An arginine stood out at this site on the target, a positively charged side chain on a helical surface made up largely of leucines, alanines and other nonpolar residues. The target was an Hpt domain-containing protein from Undibacterium, and the sequence below may cover only one domain of it. Hpt domains are best known for relaying phosphate groups in bacterial signalling. The binder was a nanobody, a single antibody domain that meets its target mainly through three loops, CDR1, CDR2 and CDR3. Structures and binding effects alike were computed by models; none was measured in an experiment.

Target sequence: MPAFNYAAALQAADPEIIDIMAAPFLAALPQYLQDIETAASEQRHSDLRRHAHTLKGLAGNFGAEPIVSLSHTIEELGKQEQSAEAQPLLTTLKNELREFITVLSASA

Starting nanobody: EVQLVESGGGLVQAGGSLRLSCVASGITSSLEVAAWYRQPPGNERDWVATIFGTKTFYADSVKGRFTVSRDNAKNTLYLQMNSLEPEDTATYYCWDYDRNIWGQGTLVTVSS

Structure prediction before any mutation:
């Protein structure tokens, strides 16, 4: 199964948006990750929904579709007050983010 | 219990060099993905550099002056800072991606 090509997605994105948004995203990423992990582990449903929604929007700016899709699913789990079910998805999300940040760091 | 401890900060003249260290303790695996950030006085934290495996990435403001490296045997991340400028004055933090943990920070002051 072919892995998603984040480099191609960034290359297709608006270079002006990448130039403006890459460094602020990388700067804030540790906080976004901490917020989602804490909300899931403490079953803070409304917080999980809100933080996942934010990450979904940010990832969308870069065309990072696997992160958009995972964030959307986590957002829905928060909306349905099933935040504990997000834990396995967080592992997958972190793996996708690892690949994405390598590519994004090269663009910053 | 996993901890990151930064060291090597201090007062240096503009044009000078410093090497920061980040020692990871309690880790059973290497710092595969790690980064340096800095927080200038009264400002928000800025991304400085990332290391992912053997690849390194830098913010434009430090490119060509700073070098990040890693010693896996010592579980230590380094930041070599050359040609320092007053604008580099900040508390420098290391960050471990996989565990999402920070060190306590080490202060670098660059005087003109």
């Amino acid at each position: 199964m072919p892995a998603f090509n984040y480099a191609a997605a960034l290359q297709a994105a608006d270079p002006e948006i990448i130039d403006i948004m890459a460094a602020p995203f990388l700067a804030a990423l540790p906080q976004y990750l901490q917020d989602i992990e804490t909300a899931a582990s403490e079953q803070r449903h409304s917080d999980l929904r809100r933080h996942a929604h934010t990450l979904k929007g940010l990832a969308g700016n870069f065309g990072a579709e696997p992160i958009v899709s995972l964030s959307h699913t986590i957002e829905e789990l928060g909306k349905q007050e099933q935040s504990a079910e997000a834990q396995p998805l967080l592992t997958t999300l972190k793996n996708e983010l690892r690949e994405f940040i390598t590519v994004l760091s090269a663009s910053a | 219990e996993v901890q990151l401890v930064e060291s090597g900060g201090g007062l240096v003249q503009a044009g000078g060099s410093l090497r920061l260290s980040c020692v990871a303790s309690g880790i059973t695996s290497s710092l595969e993905v790690a980064a340096w950030y800095r927080q200038p006085p009264g400002n928000e934290r800025d991304w400085v550099a990332t290391i992912f495996g053997t690849k390194t990435f830098y913010a434009d403001s430090v490119k060509g002056r700073f070098t990040v490296s890693r010693d896996n045997a010592k579980n230590t991340l380094y930041l070599q800072m050359n040609s320092l400028e007053p604008e580099d004055t900040a508390t420098y933090y290391c960050w471990d991606y996989d565990r999402n943990i920070w060190g306590q920070g080490t202060l670098v002051t660059v005087s003109s």

Residues were numbered sequentially along each chain, not by an antibody scheme. The distinctive arginine was the target's Arg98. Around it lay the target's Leu33, Lys94, Leu97, Glu99, Ile101 and Thr102, with Leu26, Ala27 and Pro30 to one side and Ser105, Ala106 and Ala108 towards the chain's end. In the starting design, the binder's CDR3 residues Trp95, Tyr97 and Asp98 met the first part of this surface, while Phe52 and Phe57 of CDR2 lay against Thr102 and its neighbours. Val33 of CDR1 touched Arg98, and the framework residues Tyr37, Trp47 and Trp102 covered the region around Pro30. This design was the first baseline, and each variant was compared with the best design up to that point.

## Trial 1: F57T + D98N

This variant replaced Phe57 in CDR2 with threonine and Asp98 in CDR3 with asparagine. Predicted binding was much weaker, and the baseline stayed as it was. Phe57 had lain against the target's Thr102, Ser105 and Ala106, while Asp98 had formed a salt bridge with Arg98 and a hydrogen bond from its own backbone to Lys94. No reliable placement was predicted for the variant, so its new contacts could not be read. Asparagine carries no charge, and the lost salt bridge probably contributed, though the pair left the two effects unseparated.

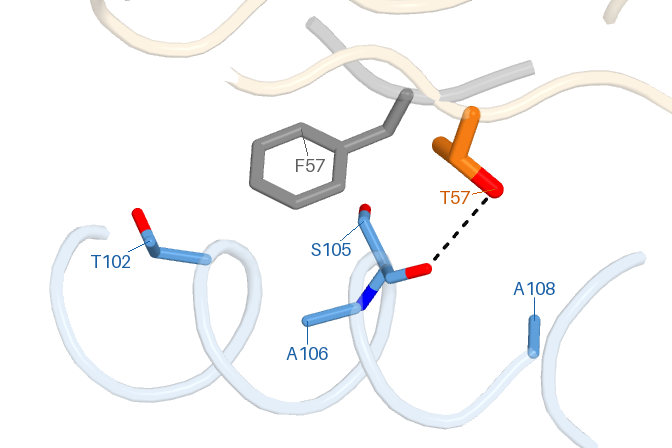
Close-up of F57T, with the old side chain in gray, the new one in orange and the target's Thr102, Ser105, Ala106 and Ala108 in blue. Here and below, any dashes link polar atoms that lie close in one sampled model; some don't hold up in repeat predictions, and the text doesn't count them.

## Trial 2: F57L + Y97L

Here leucine took the place of both Phe57 in CDR2 and Tyr97 in CDR3. The variant's predicted binding was much weaker than the baseline's, and it was set aside. Tyr97 had been a central contact: its ring lay among the target's Leu33, Lys94, Leu97, Arg98 and Ile101, and its side chain hydrogen-bonded to the backbone of Lys94 and Arg98. The model gave no dependable pose for the variant. Leucine is greasy enough for this surface but cannot form hydrogen bonds through its side chain, which may be part of the reason. The share owed to F57L remained unknown.

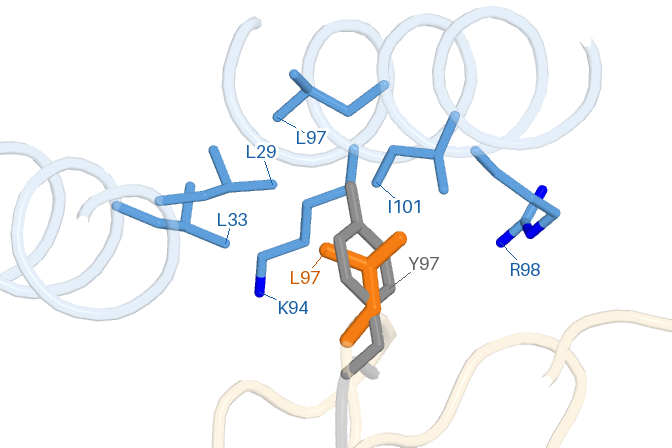
Close-up of Y97L with the target's Leu29, Leu33, Lys94, Leu97, Arg98 and Ile101.

## Trial 3: W95M

A single replacement put methionine at Trp95 in CDR3. Much weaker binding was predicted, so the baseline was kept. The tryptophan had rested against the target's Pro30 and Leu33, two nonpolar residues. Methionine is also nonpolar but slimmer and not aromatic, so it probably covered less of that patch. With no trustworthy pose for the variant, this could not be checked against its contacts.

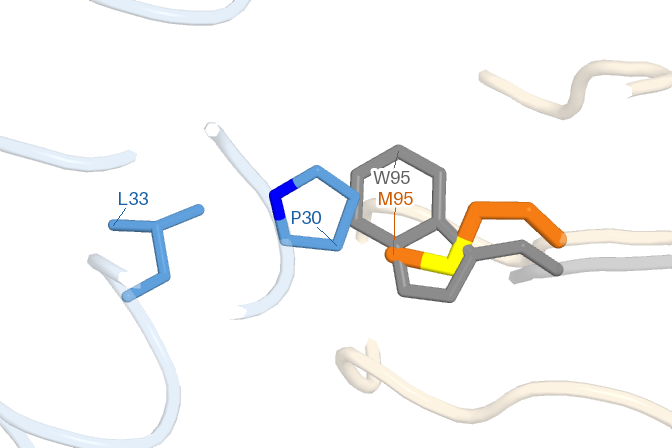
Close-up of W95M with the target's Pro30 and Leu33.

## Trial 4: D98G

This variant changed only Asp98 in CDR3, to glycine. Its predicted binding was much weaker, and the baseline again stood. Asp98 had paired its negative charge with the target's Arg98, while its backbone hydrogen-bonded to Lys94. Glycine has no side chain with which to make a salt bridge, and that loss was the likeliest cause. As this was the only edit, the drop belonged to position 98 itself, although the model offered no confident view of how the variant sat.

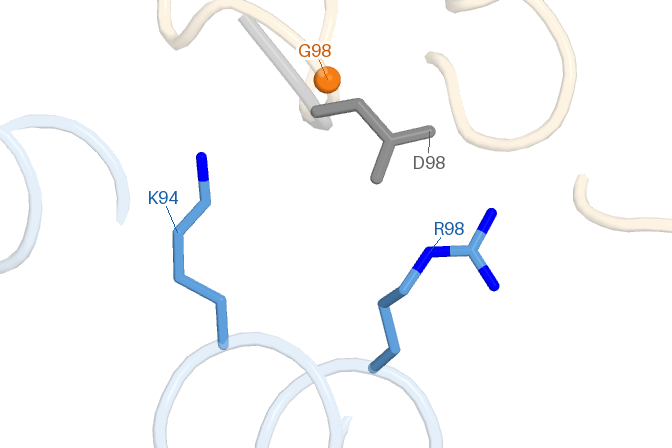
Close-up of D98G, with the variant laid onto the earlier design's pose, beside the target's Lys94 and Arg98.

## Trial 5: T50S + N100W

Serine replaced Thr50 in CDR2, and tryptophan replaced Asn100 in CDR3. Predicted binding was weaker, though the drop was smaller than in the variants before it, and the baseline was retained. Thr50 had only grazed the target's Ser105, and Ser50 made no lasting contact. Asn100 had brushed the edge of the Pro30 and Leu33 region, whereas Trp100 settled against Leu29, Leu33, Lys94, Leu97 and Ile101. The whole binder shifted in the process: Val33 lost Arg98, and both Tyr37 and Trp47 lost their packing on Leu26. The bulk of tryptophan may have forced this move, trading established contacts for new ones.

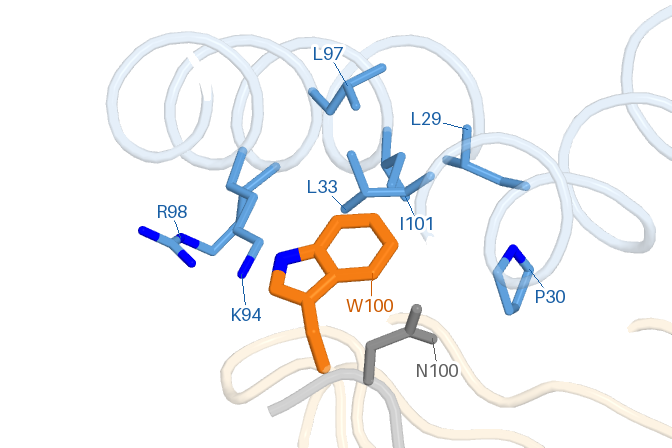
Close-up of N100W with the target's Leu29, Pro30, Leu33, Lys94, Leu97, Arg98 and Ile101.

## Trial 6: Y97Q + D98L

Two neighbours in CDR3 changed together, Tyr97 to glutamine and Asp98 to leucine. The prediction was much weaker binding, and the variant was not carried forward. In the baseline, Tyr97 combined ring contacts with hydrogen bonds to the target's backbone, and Asp98 supplied the negative charge facing Arg98. Glutamine is polar but not aromatic, and leucine is uncharged, so both kinds of interaction were probably impaired. No reliable pose emerged, and the two replacements could not be judged separately.

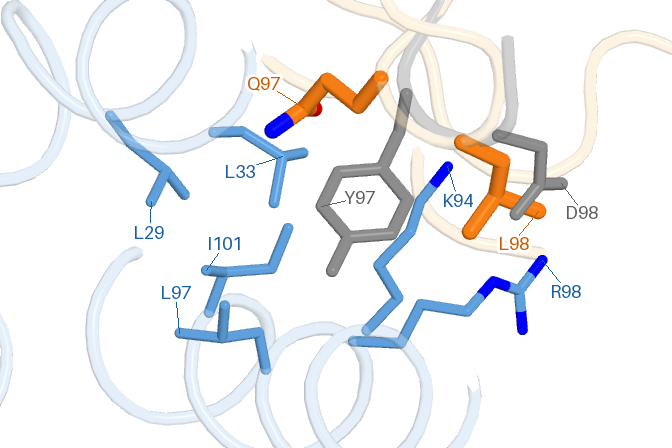
Close-up of Y97Q and D98L, with the variant laid onto the earlier design's pose, beside the target's Leu29, Leu33, Lys94, Leu97, Arg98 and Ile101.

## Trial 7: F57W + Y97E

This variant placed tryptophan at Phe57 in CDR2 and glutamate at Tyr97 in CDR3. Predicted binding fell far below the baseline, which remained in place. Phe57 had covered the target's Thr102, Ser105 and Ala106, and Tyr97 had sat among Leu33, Leu97, Ile101 and the two basic residues Lys94 and Arg98. Glutamate could in principle attract those basic residues, but it is a poor match for the nonpolar ones, a plausible source of the loss. The model settled on no confident arrangement, and the effect of F57W could not be isolated.

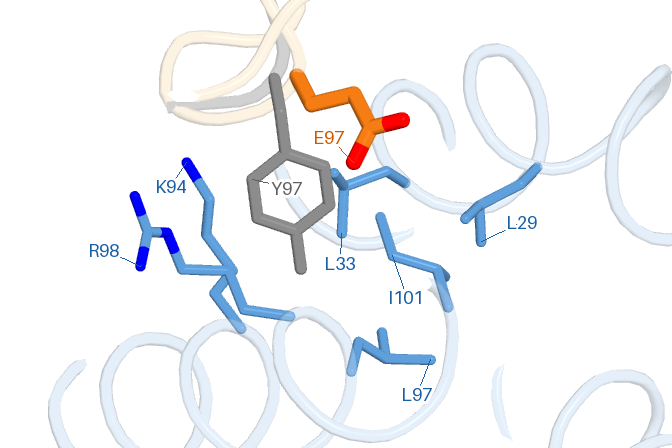
Close-up of Y97E, with the variant laid onto the earlier design's pose, beside the target's Leu29, Leu33, Lys94, Leu97, Arg98 and Ile101.

## Trial 8: E32P + D98E

Proline replaced Glu32 in CDR1, and glutamate replaced Asp98 in CDR3. The variant was predicted to bind more weakly than the baseline, and it was dropped. Glu98 kept both the salt bridge with the target's Arg98 and the backbone hydrogen bond to Lys94. Glu32 had only skimmed Arg98, and Pro32 had no steady contact. Elsewhere, Asn100 gained a hydrogen bond to the backbone of Pro30, while Trp47 lost Ala27. These modest changes did not clearly explain the result, nor did they show which replacement was responsible.

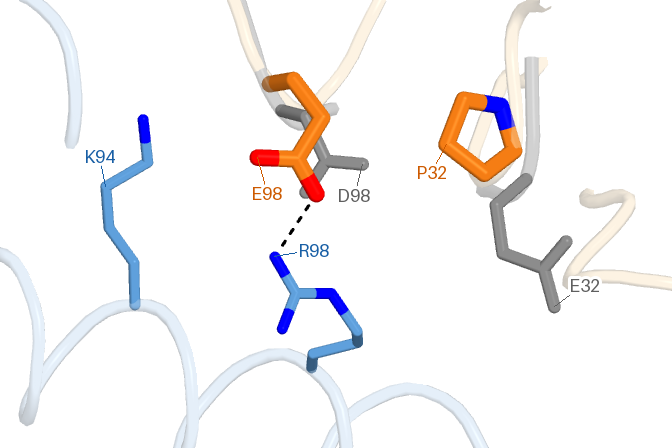
Close-up of D98E and E32P with the target's Lys94 and Arg98.

## Trial 9: F52R + G53D

Two adjacent CDR2 residues changed, Phe52 to arginine and Gly53 to aspartate. Predicted binding was stronger, and this variant became the new baseline. Phe52 had touched only the target's Thr102. Arg52 kept that contact, added a hydrogen bond to Thr102, reached Arg98 and formed a salt bridge with Glu99. Position 53 made no steady contact before or after. Two CDR residues also gained contacts, Glu32 through a salt bridge with Arg98 and Thr50 through packing and a hydrogen bond at Ser105, while Trp47 lost Ala27. The positive charge near Glu99 offered a likely reason for the gain, although G53D was not tested apart.

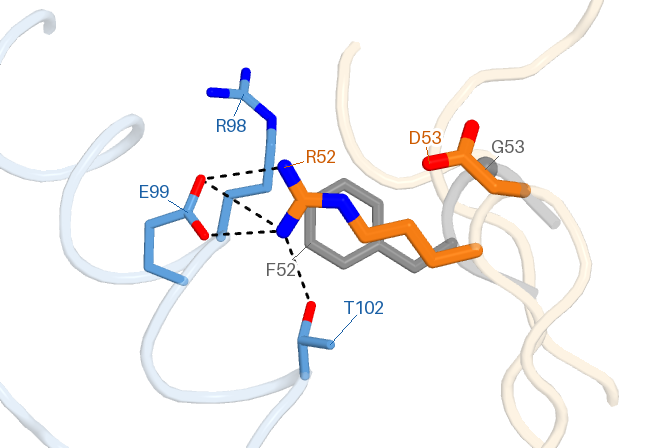
Close-up of F52R and G53D with the target's Arg98, Glu99 and Thr102.

## Trial 10: S30D + V33L

In CDR1, aspartate replaced Ser30 and leucine replaced Val33. The variant was predicted to bind more strongly and was carried forward as the baseline. Val33 had lain against the target's Arg98; Leu33 kept that contact and added Ile101. The larger nonpolar side chain probably helped by covering more of the surface. Residue 30 had no steady contact in either form, so any contribution from S30D was not visible in the contacts and could not be ruled out.

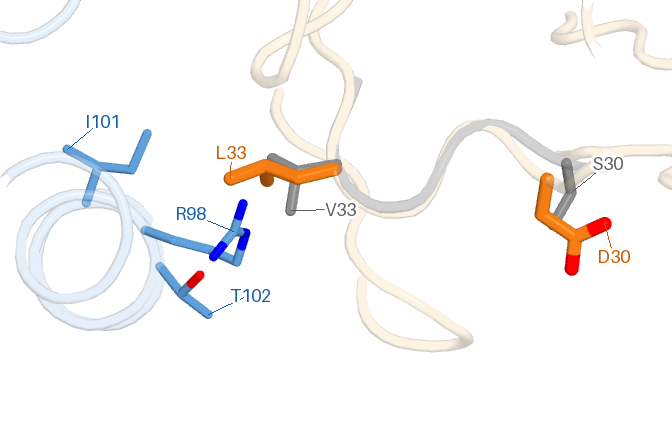
Close-up of V33L and S30D with the target's Arg98, Ile101 and Thr102.

## Trial 11: R52N + F57Q

Both replacements fell in CDR2: the recently introduced Arg52 became asparagine, and Phe57 became glutamine. Predicted binding was much weaker, and the baseline was left unchanged. Arg52 had held a salt bridge with the target's Glu99 and a hydrogen bond to Thr102, despite lying close to the like-charged Arg98. Asn52 did little more than graze Thr102. Gln57 kept Ser105 and Ala106 but lost Thr102, and Thr50 no longer packed on Ser105. Losing the charge that faced Glu99 was a reasonable explanation, but the paired edit kept it from being certain.

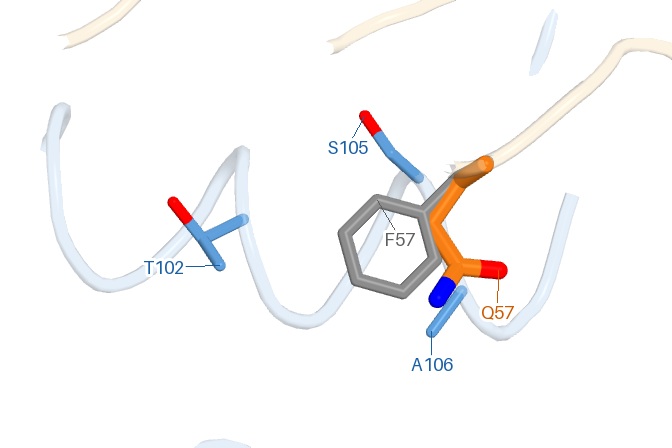
Close-up of F57Q with the target's Thr102, Ser105 and Ala106.

## Trial 12: S29T

Threonine replaced Ser29 in CDR1. Predicted binding was essentially unchanged, and the baseline was kept. Neither residue made a steady contact with the target, and the two side chains are similar, both small and both bearing a hydroxyl group. A near-neutral result was in keeping with that.

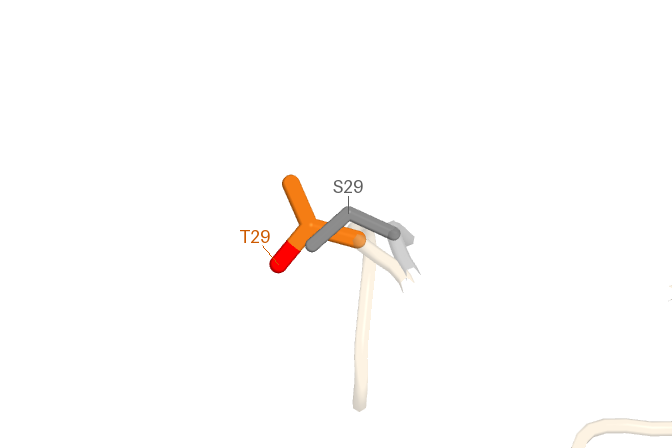
Close-up of S29T, where no target residue is close enough to be drawn.

## Trial 13: F57T + Y97V

This variant combined threonine at Phe57 in CDR2 with valine at Tyr97 in CDR3. It was predicted to bind much more weakly, and the baseline held. Tyr97 still lay against the target's Leu33, Leu97, Arg98 and Ile101 and hydrogen-bonded to the backbone of Lys94 and Arg98. Valine is smaller and has no polar group in its side chain, so it probably could not replace either role. The variant had no well-defined predicted pose, and the part played by F57T stayed open.

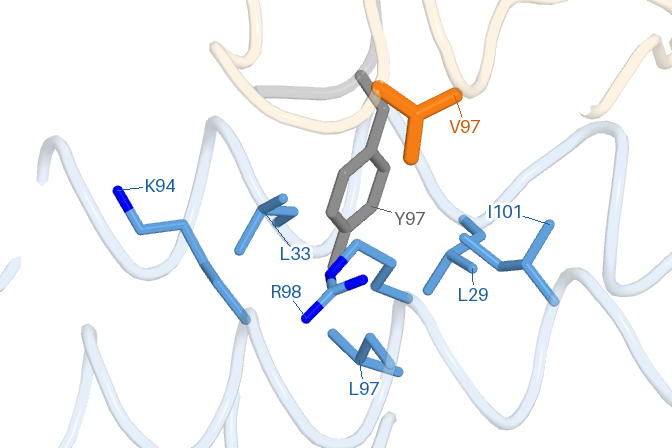
Close-up of Y97V with the target's Leu29, Leu33, Lys94, Leu97, Arg98 and Ile101.

## Trial 14: F57Q + W95F

Glutamine replaced Phe57 in CDR2, and phenylalanine replaced Trp95 in CDR3. The outcome was much weaker predicted binding, with no change of baseline. Trp95 had covered the target's Pro30 and Leu33. Phenylalanine is aromatic too, but smaller, and may have filled that space less well. Phe57 had contacted Thr102, Ser105 and Ala106. The model could not place the variant with confidence, so the loss could not be divided between the two positions.

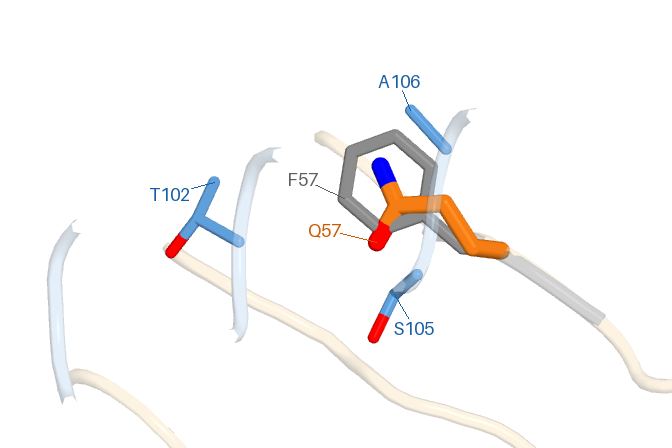
Close-up of F57Q with the target's Thr102, Ser105 and Ala106.

## Trial 15: F57G

Glycine alone replaced Phe57 in CDR2. Predicted binding was stronger, and the variant became the baseline. Phe57 had lain against the target's Thr102, Ser105 and Ala106, whereas Gly57 merely brushed the last two. In exchange, the binder's Trp47 gained Ala23 and Ala27, and Lys55 gained Thr102. Removing a bulky side chain may have let these neighbours come closer. As a single edit, this variant also showed that the phenylalanine was not needed in this context.

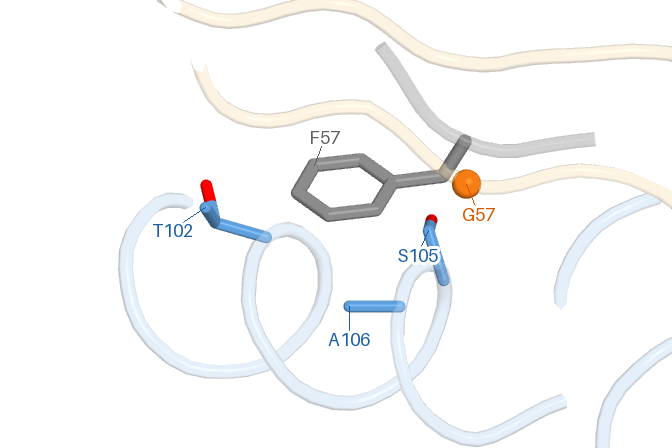
Close-up of F57G with the target's Thr102, Ser105 and Ala106.

## Trial 16: L33G

Leu33 in CDR1 was replaced by glycine. The variant's predicted binding was much weaker, and the baseline was not displaced. Leu33 had packed on the target's Arg98 and Ile101; Gly33 had no steady contact. Glu32 also lost its salt bridge with Arg98, and Arg52 its hydrogen bond to Thr102, while Trp95 gained only Leu29. The missing nonpolar side chain probably lay behind the decline, and here no second edit clouded the comparison.

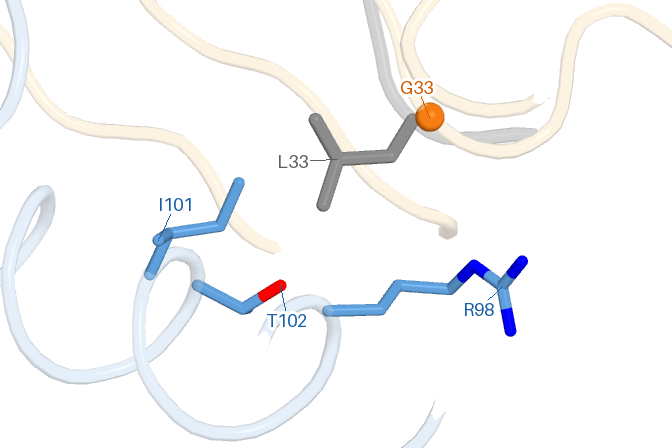
Close-up of L33G with the target's Arg98, Ile101 and Thr102.

## The final design

The best design overall was the variant from Trial 15, which carried S30D, V33L, F52R, G53D and F57G relative to the start. Its predicted binding was much stronger than that of the starting nanobody, and its pose was predicted with confidence.

Final nanobody: EVQLVESGGGLVQAGGSLRLSCVASGITSDLELAAWYRQPPGNERDWVATIRDTKTGYADSVKGRFTVSRDNAKNTLYLQMNSLEPEDTATYYCWDYDRNIWGQGTLVTVSS

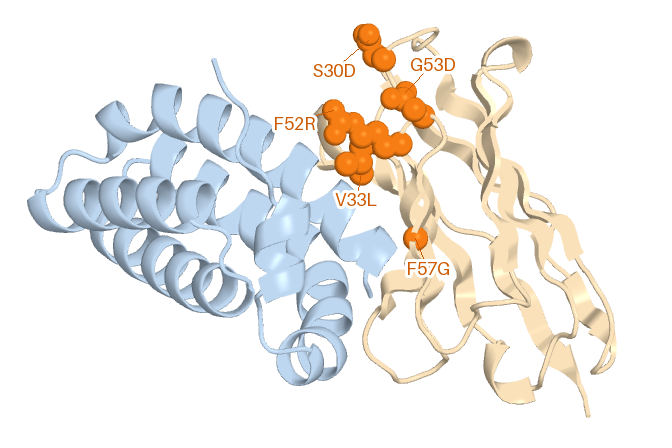
The whole final complex, with the target in pale blue, the binder in pale orange and the side chains that differ from the start as orange spheres.

## What this target favoured in a binder

The predictions favoured a negative charge facing the target's Arg98. Aspartate at binder position 98 filled this role, and glycine there, tested alone, was much weaker. Asparagine and leucine also fared badly, but in paired variants. Glutamate kept the salt bridge yet came with E32P in a weaker variant, so charge alone may not have been enough.

Beside it, position 97 appeared to need tyrosine, which combined an aromatic ring with hydrogen bonds to the target's backbone. Leucine, glutamine, glutamate and valine all accompanied much weaker predictions, though never as single edits. Position 95 favoured tryptophan against Pro30 and Leu33: methionine alone was much weaker, and phenylalanine did poorly alongside F57Q. At position 100, the small polar asparagine was the safer choice, since tryptophan came with a shifted pose and weaker predicted binding, though T50S was also present.

In CDR1, position 33 called for a nonpolar side chain reaching Arg98 and Ile101. Leucine was clearly favoured over glycine; its advantage over valine was less certain because S30D came with it. In CDR2, arginine at position 52 suited the pocket of polarity formed by Glu99 and Thr102, although both comparisons there involved a second edit. Position 57 favoured glycine over phenylalanine, while threonine, leucine, tryptophan and glutamine were never tested there alone.

The framework residues Tyr37, Trp47 and Trp102 contacted the region around Pro30 in the final model but were never varied, so their importance was only suggested. For a new binder, the predictions favoured keeping the charged and aromatic contacts of CDR3, a nonpolar residue at 33 and a positive charge near Glu99, while avoiding an uncharged residue at 98, a slimmer one at 95, or needless bulk at 57.